Designing a nanobody against a YCII-related protein

How can a binder cover exposed hydrophobic side chains while accommodating the charged groups beside them? That is the problem posed by this mostly helical site on a YCII-related domain-containing protein from Pseudomonadota, where aromatic rings and prolines lie among acidic and basic residues.

Target: MMIFAVLFEDDFARAVEIRRRFMPEHLSFLERHGSAILTAGPLRDVAGEPMGGLWLVDAEDADSVSKLIEADPFWPVGLRRSHRILEWQRVFHQGRTLAPTAPTIETRNPPPLPGKGLEA

Starting nanobody: QVQLVESGGGLVQPGGSLRLSCAASGFTFSDYAMIWVRQAPGKGPEWIAYIFEEDTIFRDDSTKGRFTISRDNAKNTLYLQMTSLKPEDTALYYCARPSSKEPGGYYRGPGTQVTVSS

In silico complex, binder last:
């Protein structure tokens, strides 16, 4: 399993109306998939204009992420103009650097450093 | 190859009922949201209903009380049960699977004609 960042760019002309009308179904979708979609939220520029959205998704691969994007009610209703799926690794969290998880490997070499630290 | 084939359309009088079916193949049907879209004469296509897992959504209240979307994942089949049909429901009806390869993209079938006329 990996974490993916999904950056959405929305249809500016329609975003306010679509979000107002379909937000309940979108939130219901997110709640049902909360084990995979770890966090989600809209993006705005510093002037406050809507820009799109961001998800962090725990998934096996990018195809699994694409299926979630396609299943979100916001997709078929036409909110998303484009998206990018990027692999993301959390290396710093709540003021701490996360160490690599020590593999359980039967080798002659000493084990690596201790585990990852904070829960996601 | 993704294939979608609709059936169940026809000529029906106002107030009548029809059940449309969409047979899907070439993909793992249960993994995908599915939609029904219609295109009335002289108009562009408009989505009418969506289903994924336990959620269903209708575009308009005018169809929400008269139409039911459902699916049978074991049979790879999507359904649209239509009741209380009106002349303004006359359209080509097709099923679609959303695709993220292009903005607003979807795969669709050839459609099935529904004509509501007295």
């Amino acid at each position: 399993m990996m974490i993916f960042a999904v950056l959405f760019e929305d249809d500016f002309a329609r975003a306010v109306e679509i979000r107002r009308r379909f937000m309940p179904e979108h939130l219901s979708f997110l709640e049902r998939h909360g084990s995979a979609i770890l966090t989600a939220g809209p993006l705005r520029d510093v002037a406050g204009e809507p820009m799109g959205g961001l998800w962090l998704v725990d998934a096996e691969d990018a195809d699994s992420v694409s299926k979630l994007i396609e299943a979100d009610p916001f997709w078929p209703v036409g909110l998303r103009r484009s998206h990018r799926i990027l692999e993301w690794q959390r290396v710093f969290h709540q003021g701490r650097t996360l160490a690599p998880t020590a593999p359980t490997i039967e080798t002659r070499n000493p084990p690596p450093l201790p585990g990852k630290g904070l829960e996601a | 190859q993704v294939q979608l084939v609709e059936s169940g359309g026809g000529l029906v009088q106002p107030g009548g009922s029809l059940r449309l079916s969409c047979a899907a193949s070439g993909f793992t049907f249960s993994d995908y949201a599915m939609i029904w879209v219609r295109q009335a004469p002289g108009k562009g296509p408009e989505w009418i209903a969506y289903i994924f897992e336990e959620d269903t959504i209708f575009r308009d209240d005018s169809t929400k009380g008269r139409f039911t979307i459902s699916r049978d994942n074991a049979k790879n089949t999507l359904y649209l049960q239509m009741t209380s049909l009106k002349p303004e429901d006359t359209a080509l009806y097709y099923c679609a699977r959303p695709s993220s390869k292009e903005p607003g993209g979807y795969y669709r079938g050839p459609g099935t004609q529904v004509t509501v006329s007295s």

All structures and outcomes here come from computational prediction, not measurement. Residues are numbered sequentially along each chain, without an antibody scheme, and CDR1 to CDR3 are the nanobody's binding loops. Each round edits the working design, the best so far, and is judged against it.

Round 1. Q: Do S99->N and S100->N leave affinity intact? A: No, predicted affinity drops sharply. Both serines lie in CDR3: S99 makes a backbone hydrogen bond to target W75, while S100 rests against target E70 and W75 and hydrogen-bonds to E70 through backbone and side chain. The variant cannot be placed reliably. The larger asparagines may crowd this spot, and the start remains the working design.

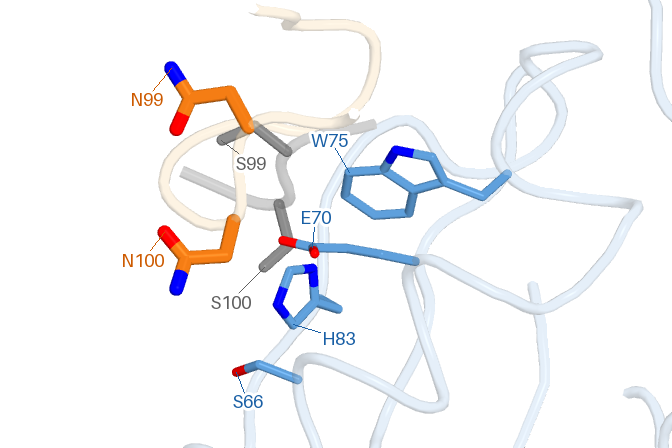
S99->N and S100->N, with old side chains in gray, new ones in orange, and target S66, E70, W75 and H83 in blue. These views use one predicted model apiece and draw its polar contacts as dashes; the discussion ignores those that don't recur across predictions.

Round 2. Q: Is E53->D with S100->H favourable or unfavourable for binding? A: Strongly unfavourable, by prediction. In CDR2, E53 forms a salt bridge with target R32 and a hydrogen bond with target H33. Aspartate shortens that reach, while histidine adds a ring in CDR3. No dependable binding mode emerges, and either edit could be responsible.

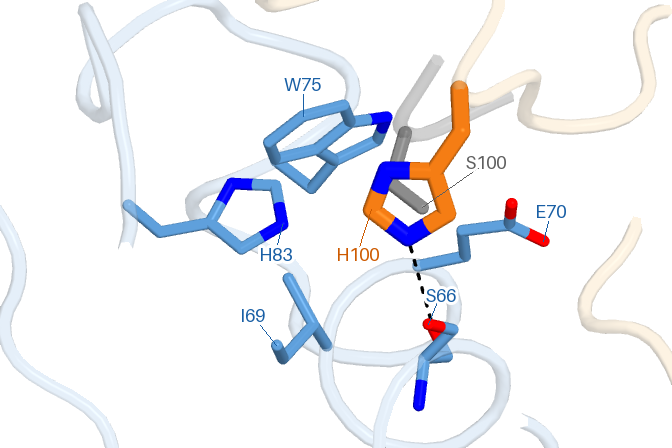
S100->H beside target S66, I69, E70, W75 and H83.

Round 3. Q: Do E54->T and S99->L improve binding? A: No, they make predicted binding much worse. Binder E54 in CDR2 only grazes target R32, and binder S99 bonds to target W75 through the backbone. Leucine's bulk might distort CDR3, or the lost charge might matter, but the modelled complex is too uncertain to tell.

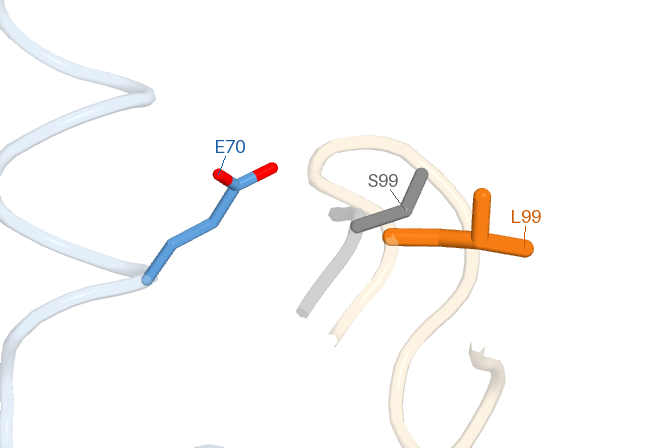
S99->L near target E70.

Round 4. Q: What is the expected effect of S100->I with G105->R? A: They are expected to diminish binding greatly. Isoleucine lacks the hydroxyl that bonds to target E70, and arginine replaces a flexible CDR3 glycine that just brushes target W75. Either could unsettle the loop, though there is no trustworthy pose to inspect.

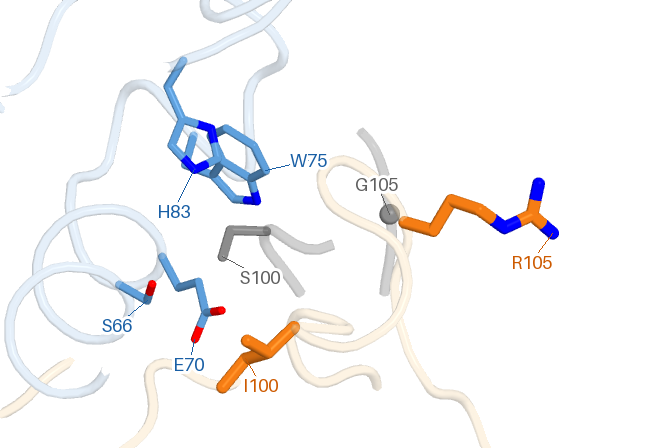
S100->I and G105->R laid onto the earlier design's pose, with target S66, E70, W75 and H83.

Round 5. Q: Is the variant with E53->D alone predicted to bind more strongly? A: No, it appears to bind far more weakly, and its placement becomes uncertain. Aspartate keeps the charge but is one methylene shorter, which suggests that reaching target R32 and H33 takes glutamate's length. This edit could by itself account for round 2.

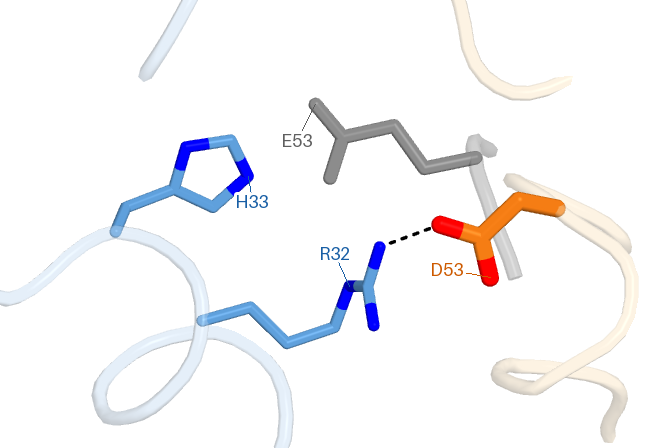
E53->D beside target R32 and H33.

Round 6. Q: Any binding benefit from D31->P with S100->G? A: None; the pair is a large predicted liability. Proline removes the CDR1 charge that pairs with target K67, and glycine removes the hydroxyl that bonds to target E70. Both also alter backbone flexibility. The variant finds no convincing pose, and these effects cannot be separated.

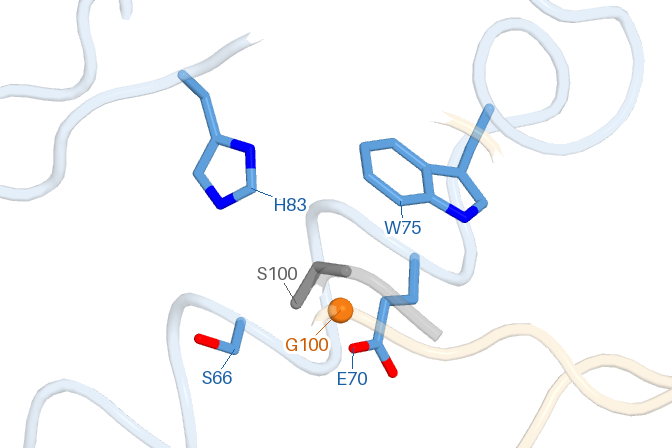
S100->G with target S66, E70, W75 and H83.

Round 7. Q: Do Y50->F and G104->K leave affinity intact? A: Yes, predicted affinity is about the same. In CDR2, F50 loses tyrosine's hydrogen bond to the backbone of target A71 but still lies against target P73 and P76, so the ring seems to matter more than the hydroxyl. In CDR3, G104 skims target W75, and lysine finds no lasting partner. With no gain, the start stays the working design.

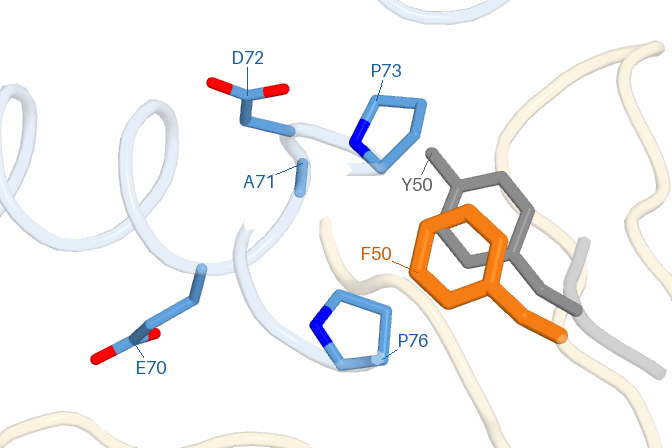
Y50->F among target E70, A71, D72, P73 and P76.

Round 8. Q: Is F52->M with E102->R favourable or unfavourable? A: The prediction is very unfavourable, with no reliable bound arrangement. F52 in CDR2 nestles against target F29, H33 and A71, whereas E102 in CDR3 hardly reaches target W75. Trading a flat ring for a flexible chain is a plausible cause, though this round does not isolate it.

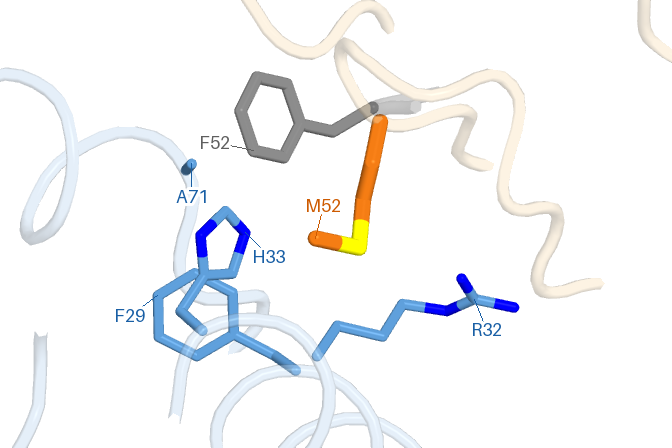
F52->M against target F29, R32, H33 and A71.

Round 9. Q: Do D55->E and S100->T improve binding? A: Yes, predicted binding improves, and both enter the working design. T100 keeps serine's hydrogen bonds to target E70 and, with an extra methyl group, also meets target I69 and H83. In CDR2, E55 gives up aspartate's hydrogen bond to target S28 and salt bridge to target R32. Elsewhere, binder F58 settles onto target F22 and E25, while binder W47 leaves F22, and binder Y50 and E53 lose their hydrogen bond and salt bridge, respectively. Better packing may outweigh these losses, but neither edit is tested alone.

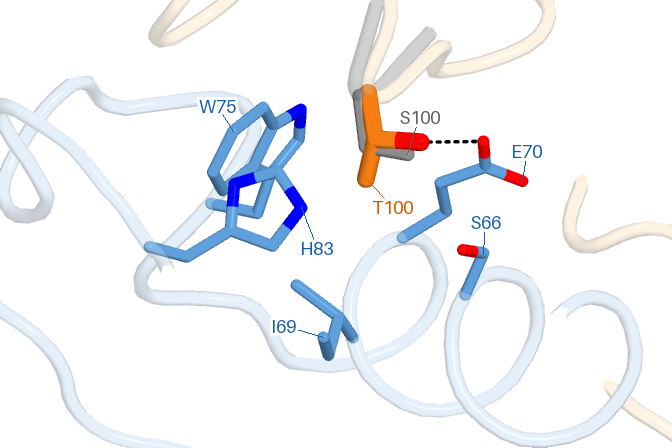
S100->T with target S66, I69, E70, W75 and H83.

Round 10. Q: What effect should S99->T with T100->H have? A: They are expected to diminish binding. T99 retains the backbone bond to target W75. H100 still hydrogen-bonds to target E70 but exchanges contact with target I69, W75 and H83 for S66. That lost packing may explain the decline, despite a new bond from binder Y50 to the backbone of target P73. The pair is set aside.

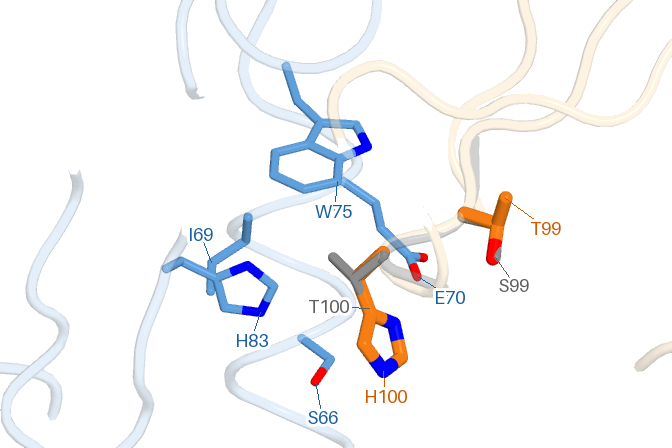
S99->T and T100->H near target S66, I69, E70, W75 and H83.

Round 11. Q: Is the variant with Y50->F and F52->W predicted to bind more strongly? A: No, it appears to bind more weakly. F50 covers target P73 and P76 as tyrosine does. W52 gains a hydrogen bond to target H33 but loses touch with target F29, suggesting that the larger ring fits less well. Neither edit is kept.

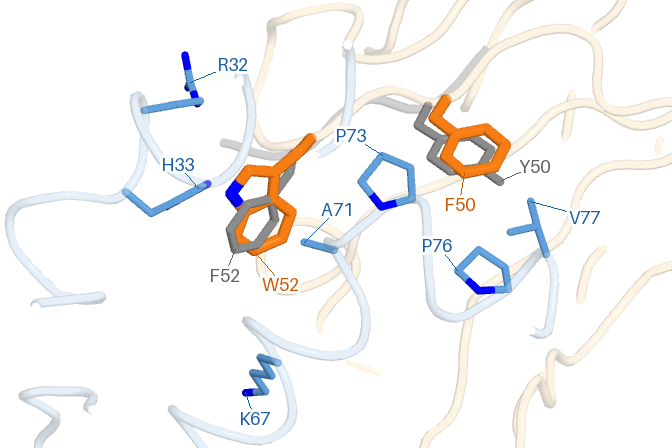
Y50->F and F52->W with target residues including H33, A71, P73 and P76.

Round 12. Q: Any binding benefit from I57->A with S99->T? A: Yes, a predicted benefit, and both are carried forward. In CDR2, I57 leans on target F29 and P73, whereas A57 meets target F22 and E25. T99 preserves the backbone bond to target W75. The contacts that binder W47, Y50 and E53 lose in round 9 return, though binder F58 stops packing against target F22 and E25, as does binder D31 against target K67. The smaller alanine may let CDR2 seat better, but threonine's share is unknown.

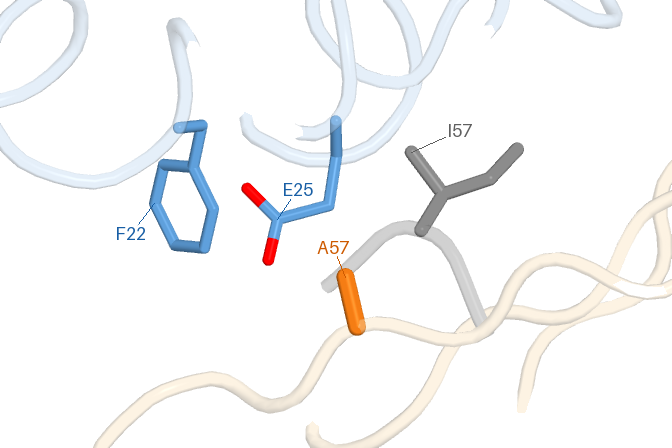
I57->A by target F22 and E25, with the old binder laid onto the new pose.

Round 13. Q: Does affinity survive Y32->F with P98->V? A: No, modelled affinity falls steeply, so both are dropped. In CDR1, F32 maintains tyrosine's contact with target K67. In CDR3, V98 touches target E70 and W75 in place of P76. Binder A33 also parts from target A71, and binder E53 loses its hydrogen bond to target H33. Proline's rigidity may help align the loops, although the missing tyrosine hydroxyl could also count.

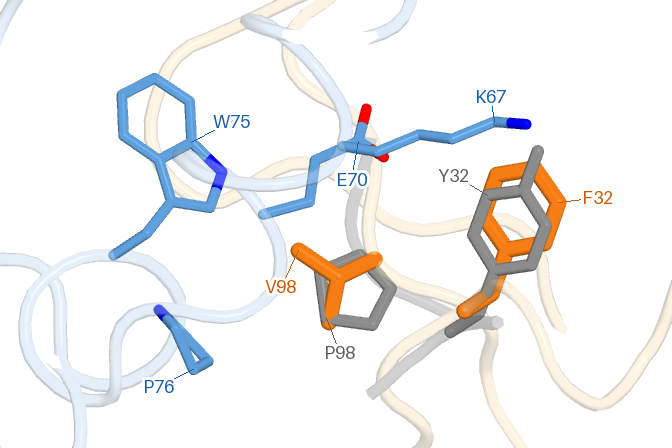
Y32->F and P98->V with target K67, E70, W75 and P76.

Round 14. Q: Is E55->I favourable or unfavourable? A: Favourable, by prediction, and it joins the working design. By now binder E55 lies against target E25 and hydrogen-bonds to target S28. Isoleucine forgoes that bond but fits against target E25, S28, F29 and R32. It probably benefits from covering the aromatic ring and the carbon portions of the polar residues, and perhaps from removing a negative charge beside target E25.

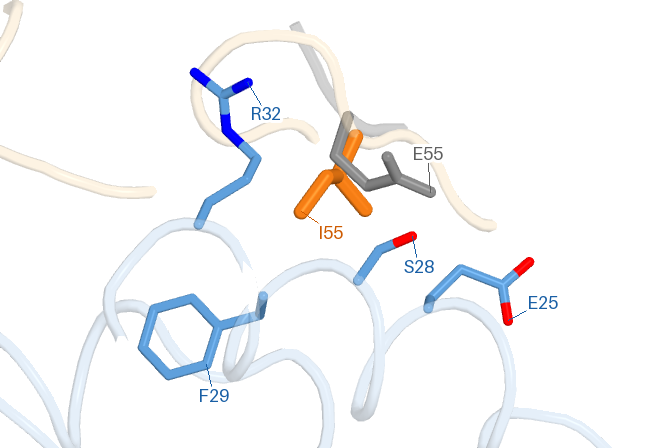
E55->I among target E25, S28, F29 and R32.

Round 15. Q: Does E102->R improve binding? A: No, it is predicted to be roughly neutral and is not kept. Either side chain makes only glancing contact with target W75, which may be why reversing the charge matters little. This points toward F52->M as the trouble in round 8, albeit in a different background.

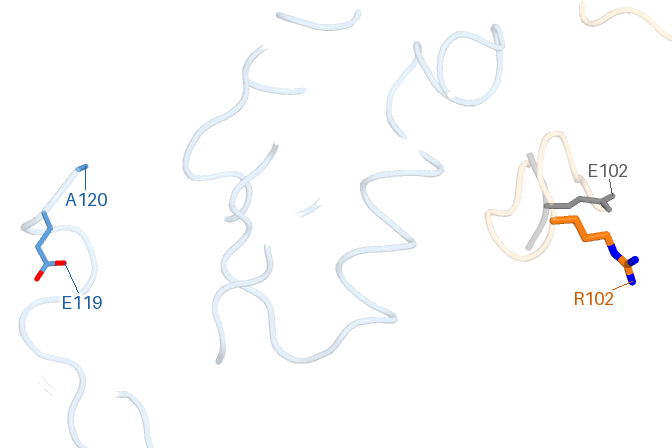
E102->R with target E119 and A120.

Round 16. Q: What is the expected effect of T99->N with T100->H? A: They are expected to weaken binding severely. N99 loses the backbone bond to target W75 and merely brushes target E70. H100 keeps its backbone bond to E70 and touches target S66, but loses the side-chain bond and the packing against target I69, W75 and H83. Binder P98 shifts from target P76 to E70, and binder P103 leaves target R81. The fall exceeds that of round 10, suggesting that asparagine further displaces CDR3.

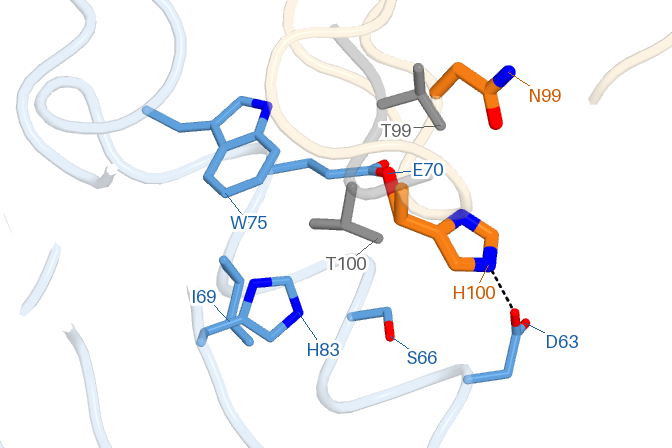
T99->N and T100->H beside target D63, S66, I69, E70, W75 and H83.

The best design overall is the working design from round 14, predicted to bind far better than the start. Its net edits are D55->I, I57->A, S99->T and S100->T.

Final nanobody: QVQLVESGGGLVQPGGSLRLSCAASGFTFSDYAMIWVRQAPGKGPEWIAYIFEEITAFRDDSTKGRFTISRDNAKNTLYLQMTSLKPEDTALYYCARPTTKEPGGYYRGPGTQVTVSS

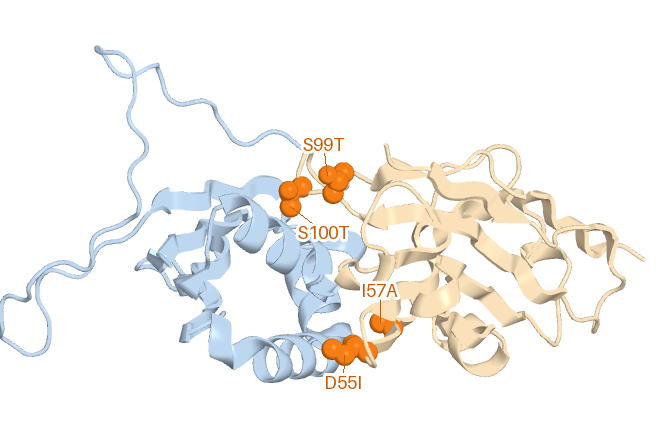
The final complex, with the target pale blue, the binder pale orange and side chains that differ from the start as orange spheres.

What does this target want from a binder? In CDR3, the predictions favour small hydroxyl-bearing residues: serine or threonine at 99, with a backbone bond to target W75, and threonine at 100, bonding to target E70 while touching I69, W75 and H83. In CDR2, they favour an aromatic ring at 50 over target P73 and P76, phenylalanine at 52 against target F29 and H33, and glutamate at 53 to reach target R32 and H33. Hydrophobic isoleucine suits 55, and small alanine appears to suit 57. Around this core, binder D31 pairs with target K67, and framework W47 covers target F22 and V77.

The predictions argue most directly against shortening binder E53. On the less certain evidence of paired edits, they also discourage replacing binder F52 or P98, putting asparagine or leucine at 99, and giving up the hydroxyl at 100.